Shaping a nanobody interface against a HicB family antitoxin

This site asks a binder to handle different kinds of chemistry side by side. On the target, a HicB family antitoxin from Gammaproteobacteria, a strand offers backbone hydrogen bonds beside a helical surface where nonpolar side chains lie among charged ones. A binder has to cover the nonpolar groups without leaving their polar neighbors stripped of water and unpaired.

The target sequence is: MINILKVDGYSAVVNYDPDIDMFRGEFTDLNGSADFYATTIDDLKKEAKISLDTFLTVCKERNIEPIKTYSGRFNTRIPSELHKKLVLIATVQGKSINDFVKQAIEKEIIEAEIT

The starting nanobody is: QVQLQESGGGLVQAGGSLRLSCAASGRTISTYTVAWFRQTPGKEREFVAAIIPASGTTLYADSVKGRLTISRGNAKNTVSLQMNVLKPDDTAVYYCAAGFSLKSGDFAYWGQGTQVTVSS

All structures and effects on binding described here come from computational prediction, not from measurement. Residues are numbered sequentially along each chain, with no antibody numbering scheme. Every change is made to the nanobody, and each variant is compared with the parent sequence, meaning the best design so far.

The first variant carries F100→R in CDR3. The phenylalanine rests against target A34, F55 and V58, and its backbone pairs with that of target D35. The change is predicted to destabilize the complex severely, and the model finds no reliable binding pose. A likely reason is that this nonpolar patch offers a charged group little in return for the water it sheds.

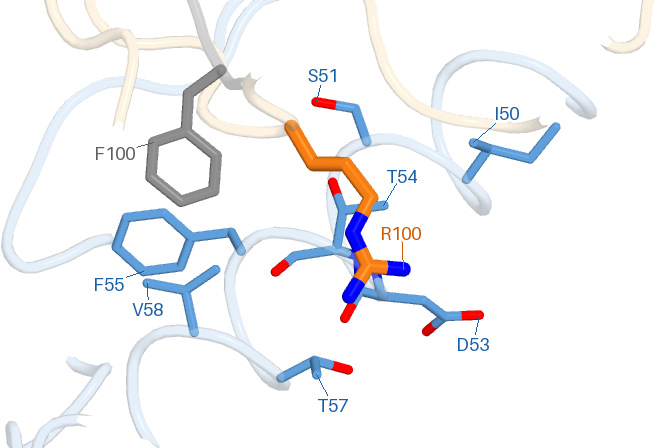
F100→R is laid onto the parent's pose, with the old side chain in gray, the new one in orange and target residues, including T54, F55 and V58, in blue. In every panel, a dashed line is a polar contact in that particular model; a bond that most other predictions lack is treated as absent in the text.

D106→N removes a negative charge from a CDR3 residue that only grazes target S33. Predicted stability is essentially unchanged, and the parent sequence stays. The asparagine makes no lasting contact with the target, which suggests that this charge matters little here.

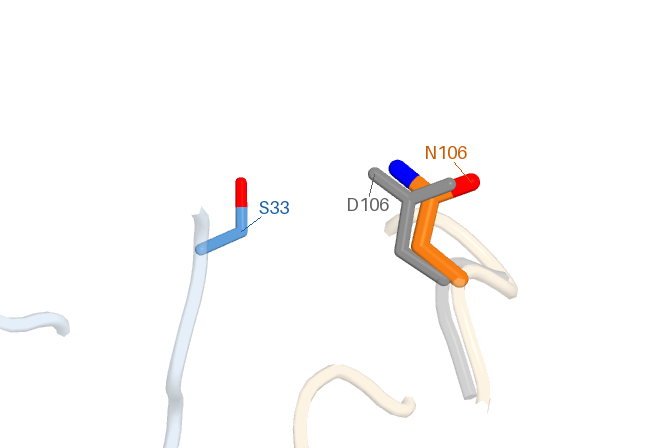
D106→N is shown beside target S33.

The next variant combines T31→S in CDR1 with A108→N in CDR3. T31 lightly brushes target I50 and T54, while A108 lies against target V58 and hydrogen bonds through its backbone to target R62. Together they are predicted to neither stabilize nor destabilize the complex appreciably, and they are not kept. S31 hydrogen bonds to target T54, but N108 has no steady partner, and nanobody P53 leaves target I50. Gains and losses may simply cancel.

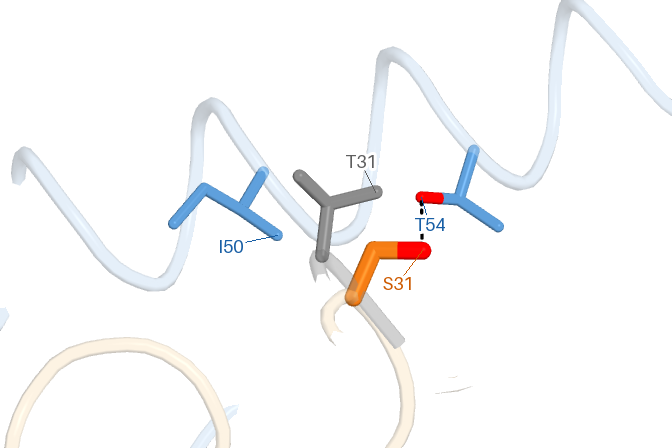
T31→S appears with target I50 and T54.

S101→Y and K103→R come together in CDR3. S101 touches target S33 and hydrogen bonds to target D35. K103 bonds to the same aspartate through its backbone and lies against the similarly charged target R24. This pair is predicted to destabilize the complex, and no dependable pose emerges. Larger side chains may crowd the target strand, though the two effects cannot be separated.

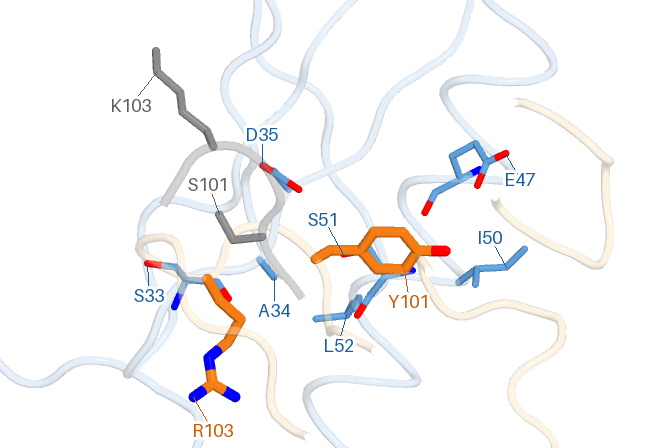
K103→R and S101→Y are laid onto the parent's pose, near target residues including S33, A34 and D35.

A108→L enlarges the alanine that contacts target V58 and R62. The leucine is predicted to stabilize the complex, and this variant becomes the parent sequence. L108 itself holds no steady target contact in this model, so direct packing does not explain the gain. Elsewhere, nanobody T31 settles against target I50 and hydrogen bonds to target T54, while several CDR3 contacts rearrange. The benefit may come indirectly, from how the loops sit.

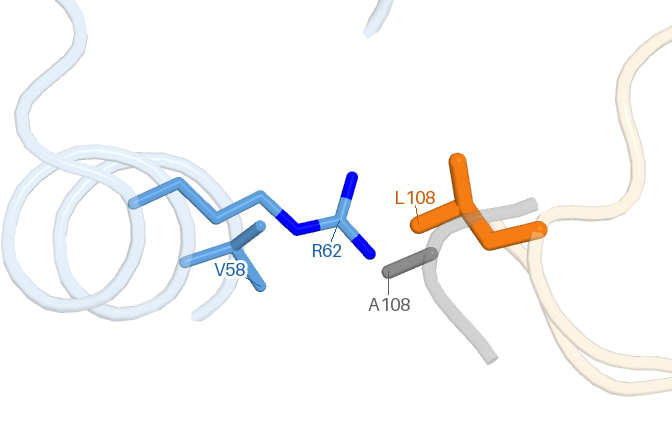
A108→L is shown with target V58 and R62.

In CDR2, S55→T adds a methyl group to a serine that hydrogen bonds to target E47 through its side chain and backbone. The prediction is a destabilized complex. Threonine preserves that bonding and adds packing against target D43 and E47, so the contacts do not account for the loss. Its branched shape may suit the loop less well.

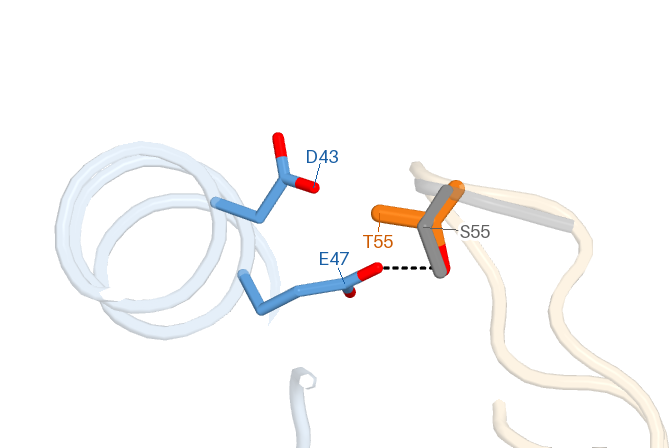
S55→T appears beside target D43 and E47.

F100→T replaces a ring that, in the current parent sequence, touches target A34, S51, T54 and F55. This change is predicted to destabilize the complex. T100 still reaches target A34, T54 and F55 and hydrogen bonds to the target backbone at S33 and D35, but CDR2 loses some contacts with target E47 and M22. A small polar residue probably covers the patch less well than a large nonpolar one.

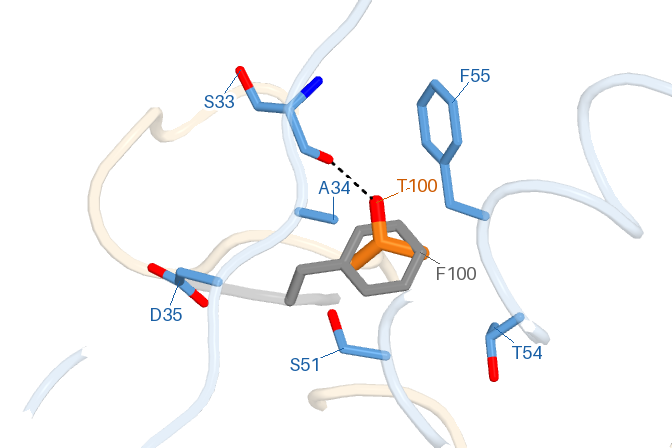
F100→T is shown among target S33, A34, D35, S51, T54 and F55.

Another variant pairs Y32→L with F100→L. The CDR1 tyrosine leans on target T54, which the phenylalanine also touches along with target A34, S51 and F55. A strong destabilization of the complex is predicted. The leucines retain much of that packing, yet nanobody I52 and A54 lose contacts with target E47, and nanobody L59 leaves target M22. Removing both rings may shift the nanobody's seating, but neither change can be blamed alone.

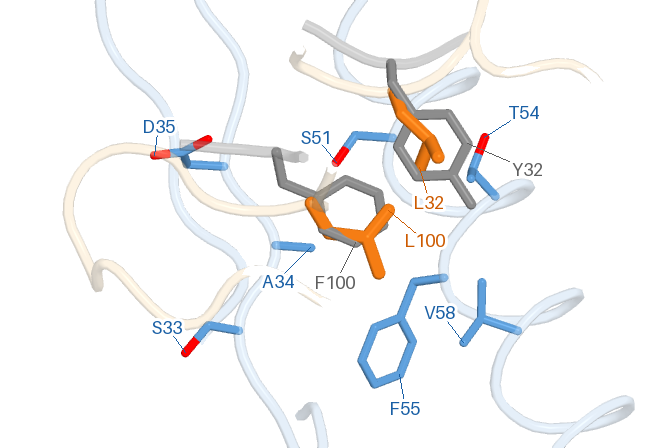
F100→L and Y32→L appear with target residues including A34, T54, F55 and V58.

T31→G is tested with Y109→I. T31 now touches target I50 and hydrogen bonds to target T54, while Y109 in CDR3 hydrogen bonds to target R62. The combination is predicted to destabilize the complex greatly, and the nanobody cannot be placed with confidence. Neither new residue has a hydroxyl, so lost hydrogen bonding may contribute, as may the flexibility of glycine.

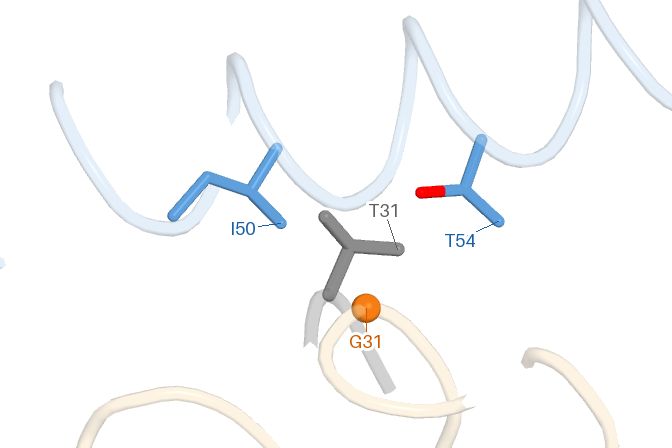
T31→G is shown next to target I50 and T54.

S55→L and L102→P alter CDR2 and CDR3 at once. The serine bonds to target E47, and the leucine rests on target Y37 and hydrogen bonds to it through the backbone. Here the complex is predicted to be heavily destabilized, with no trustworthy pose. Leucine lacks serine's hydroxyl, and proline restricts the backbone and has no amide hydrogen, so either change could be responsible.

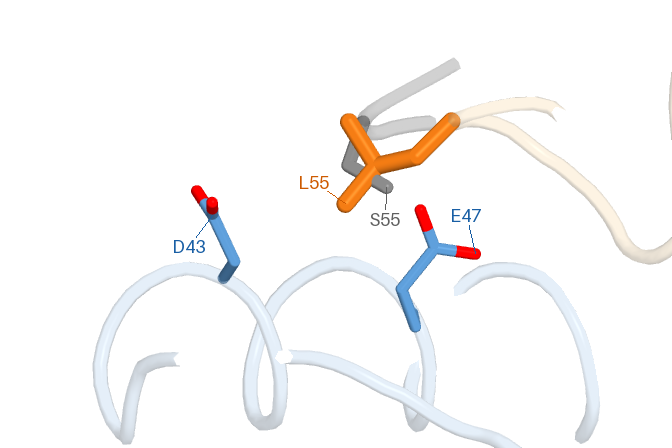
S55→L appears with target D43 and E47.

S101→Y now comes alone, replacing a serine that sits against target D35. It is predicted to destabilize the complex sharply, and the model settles on no clear arrangement. Tyrosine at this position is therefore harmful by itself in the prediction, probably because there is too little room for a ring beside the target strand.

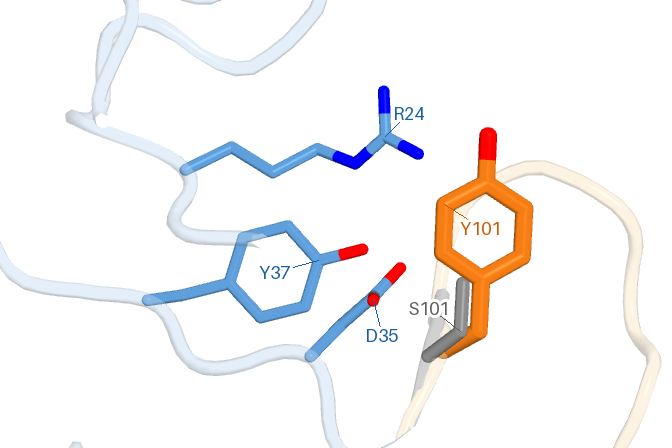
S101→Y is shown near target R24, D35 and Y37.

The next variant joins R27→Y to L102→I. R27 in CDR1 forms a salt bridge with target E61, and L102 lies on target Y37. These changes are predicted to destabilize the complex severely, leaving its geometry uncertain. Tyrosine cannot replace the charge pairing, and isoleucine branches closer to the backbone than leucine does. Either could matter, and this variant does not distinguish them.

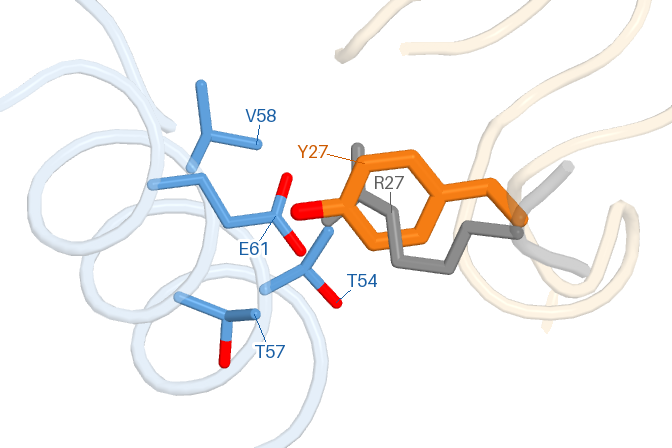
R27→Y is laid onto the parent's pose beside target T54, T57, V58 and E61.

I52→M changes a CDR2 residue that nestles against target Y37 and E47. Methionine is predicted to stabilize the complex greatly, and it joins L108 in the parent sequence. M52 keeps the old partners and also reaches target F36. Nearby, nanobody A54 gains contact with target K46, and nanobody S55 with target D43. The longer, unbranched side chain probably fits farther between strand and helix, letting the loop sit closer.

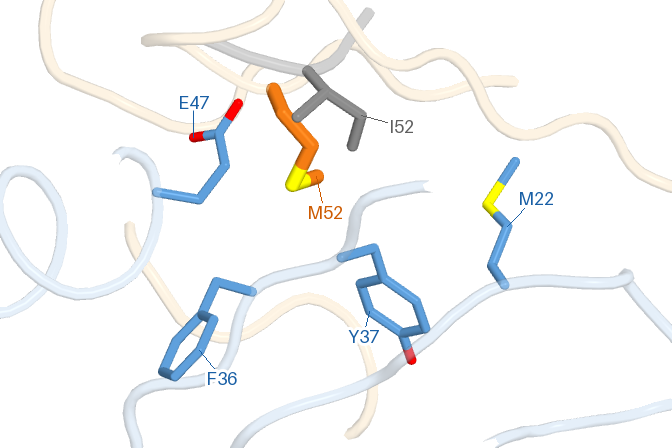
I52→M is shown among target M22, F36, Y37 and E47.

A54→M lengthens an alanine that touches target K46, E47 and I50 and bonds to that glutamate through its backbone. The longer residue is predicted to destabilize the complex. It has the same partners as alanine, so the contacts give no explanation. Perhaps a methyl group already fills the useful space.

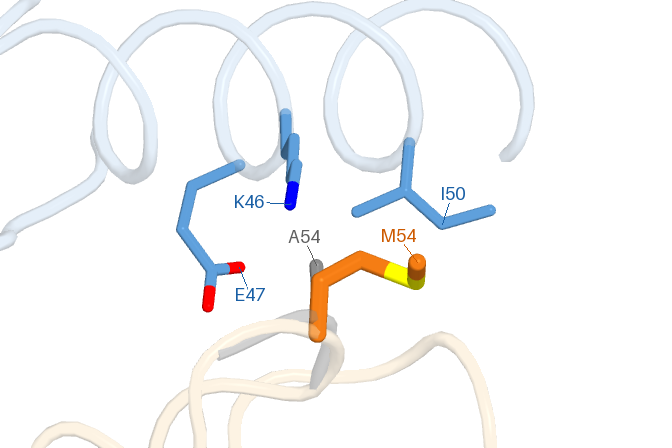
A54→M appears against target K46, E47 and I50.

S30→R places a positive charge at a CDR1 position with no consistent target contact. The complex is predicted to be strongly destabilized. Arginine finds no partner either, although nanobody K103 now lies near the positive target R24. That repulsion may contribute, but it hardly explains so large an effect.

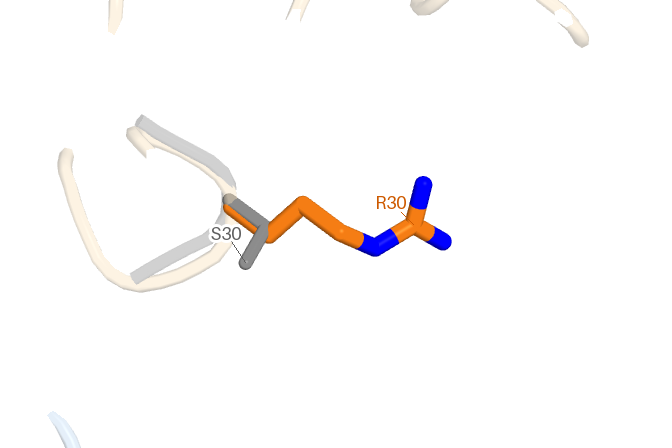
S30→R is shown with no target residue close enough to draw.

L59→V shortens a CDR2 side chain that covers target M22 and Y37. This is predicted to destabilize the complex by a wide margin. Valine touches target I20 and M22 but misses Y37, and nanobody M52 loses target F36. Like charges also approach, with nanobody K103 near target R24 and nanobody D106 near target D35. Leucine's reach seems to support the packing around it.

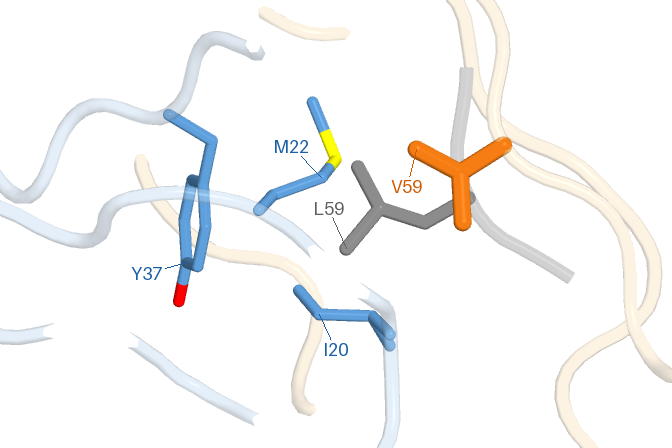
L59→V appears with target I20, M22 and Y37.

S55→R replaces the serine that now touches target D43 as well as bonding to target E47. Arginine is predicted to destabilize the complex. It forms a salt bridge with target D43, but gives up the side-chain hydrogen bond to target E47 and approaches the positive target K46. The new ion pair apparently does not repay those costs.

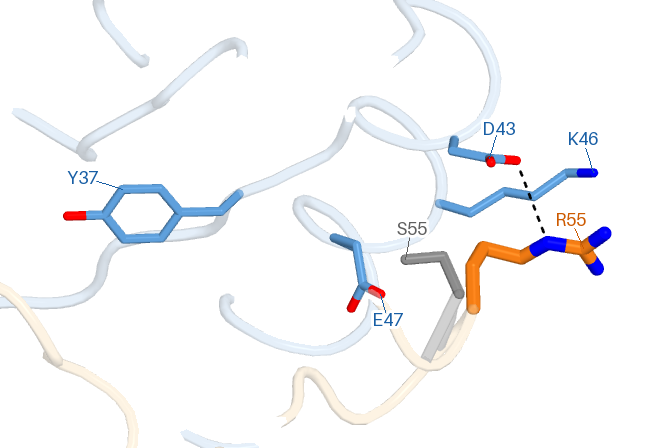
S55→R is shown with target Y37, D43, K46 and E47.

S101→P puts a rigid ring in place of a serine that, in this parent sequence, rests on target S33. A large destabilization of the complex is predicted. Proline touches target S33 and D35, but the neighboring nanobody F100 loses its backbone pairing with D35, and nanobody M52 slips off target F36. Proline likely bends CDR3 away from the shape that matches the strand.

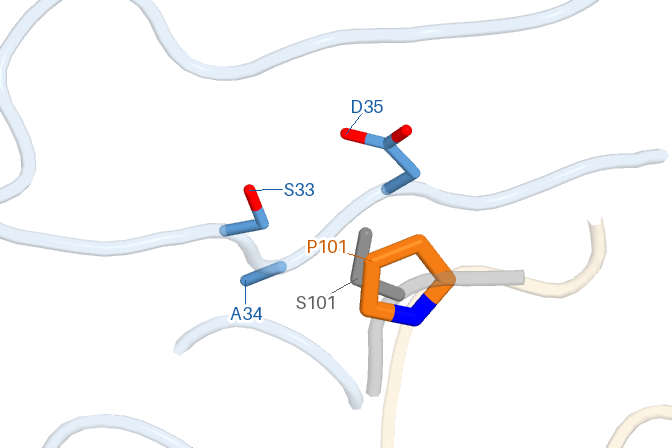
S101→P appears beside target S33, A34 and D35.

F100→L is combined with D106→L. The phenylalanine covers target A34, F55 and V58 and pairs with the target backbone at D35, while the nanobody's aspartate has no steady partner. The pair is predicted to stabilize the complex, and both changes are kept. L100 retains the backbone pairing and lies against target T54, F55 and V58. L106 meets target S33, nanobody S101 hydrogen bonds to that serine, and nanobody Y32 reaches target V58. Neither change is isolated, but the earlier loss when F100→L accompanied Y32→L suggests that the surrounding residues matter.

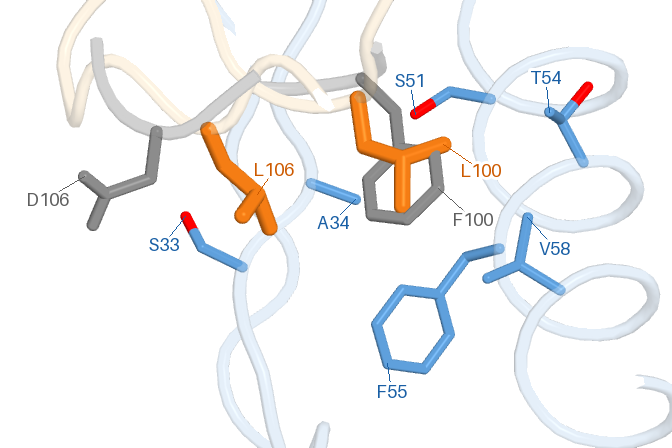
F100→L and D106→L are shown with target S33, A34, S51, T54, F55 and V58.

This variant is the best design overall. It carries I52→M, F100→L, D106→L and A108→L, which together are predicted to stabilize the complex greatly relative to the start, and its interface is modelled with confidence.

Its sequence is: QVQLQESGGGLVQAGGSLRLSCAASGRTISTYTVAWFRQTPGKEREFVAAIMPASGTTLYADSVKGRLTISRGNAKNTVSLQMNVLKPDDTAVYYCAAGLSLKSGLFLYWGQGTQVTVSS

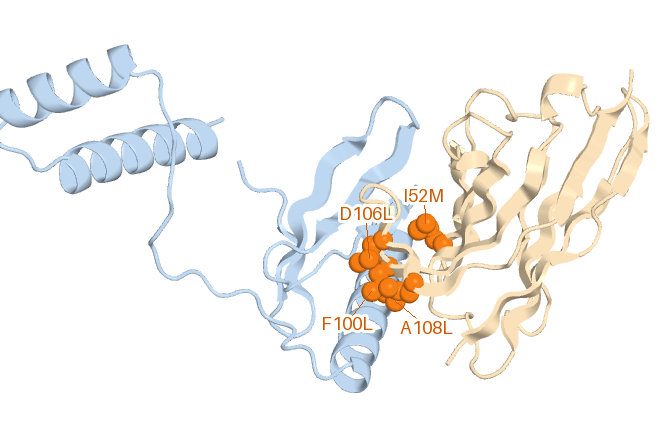
The whole final complex shows the target in pale blue and the nanobody in pale orange, with side chains that differ from the start as orange spheres.

Against this target, the predictions favor a CDR3 whose backbone hydrogen bonds to target D35. Nanobody position 100 does best with a sizeable nonpolar side chain against target F55 and V58, either phenylalanine or, alongside L106, leucine. Serine suits position 101, and L102 covers target Y37. Leucine is also favored at nanobody position 108, which touches target V58 and R62 in the final model.

In CDR2, the predictions favor a flexible methionine at 52 reaching target F36 and Y37, leucine at 59 over target M22 and Y37, and the small A54 and S55 bonding to target E47. In CDR1, the best design keeps R27 paired with target E61, and T31 and Y32 against target T54, though these positions are only ever changed in combination. The choices to avoid in the nanobody are charged or small polar residues at 100, a bulky ring or proline at 101, larger side chains at 54 and 55, a shorter one at 59, and arginine at 30.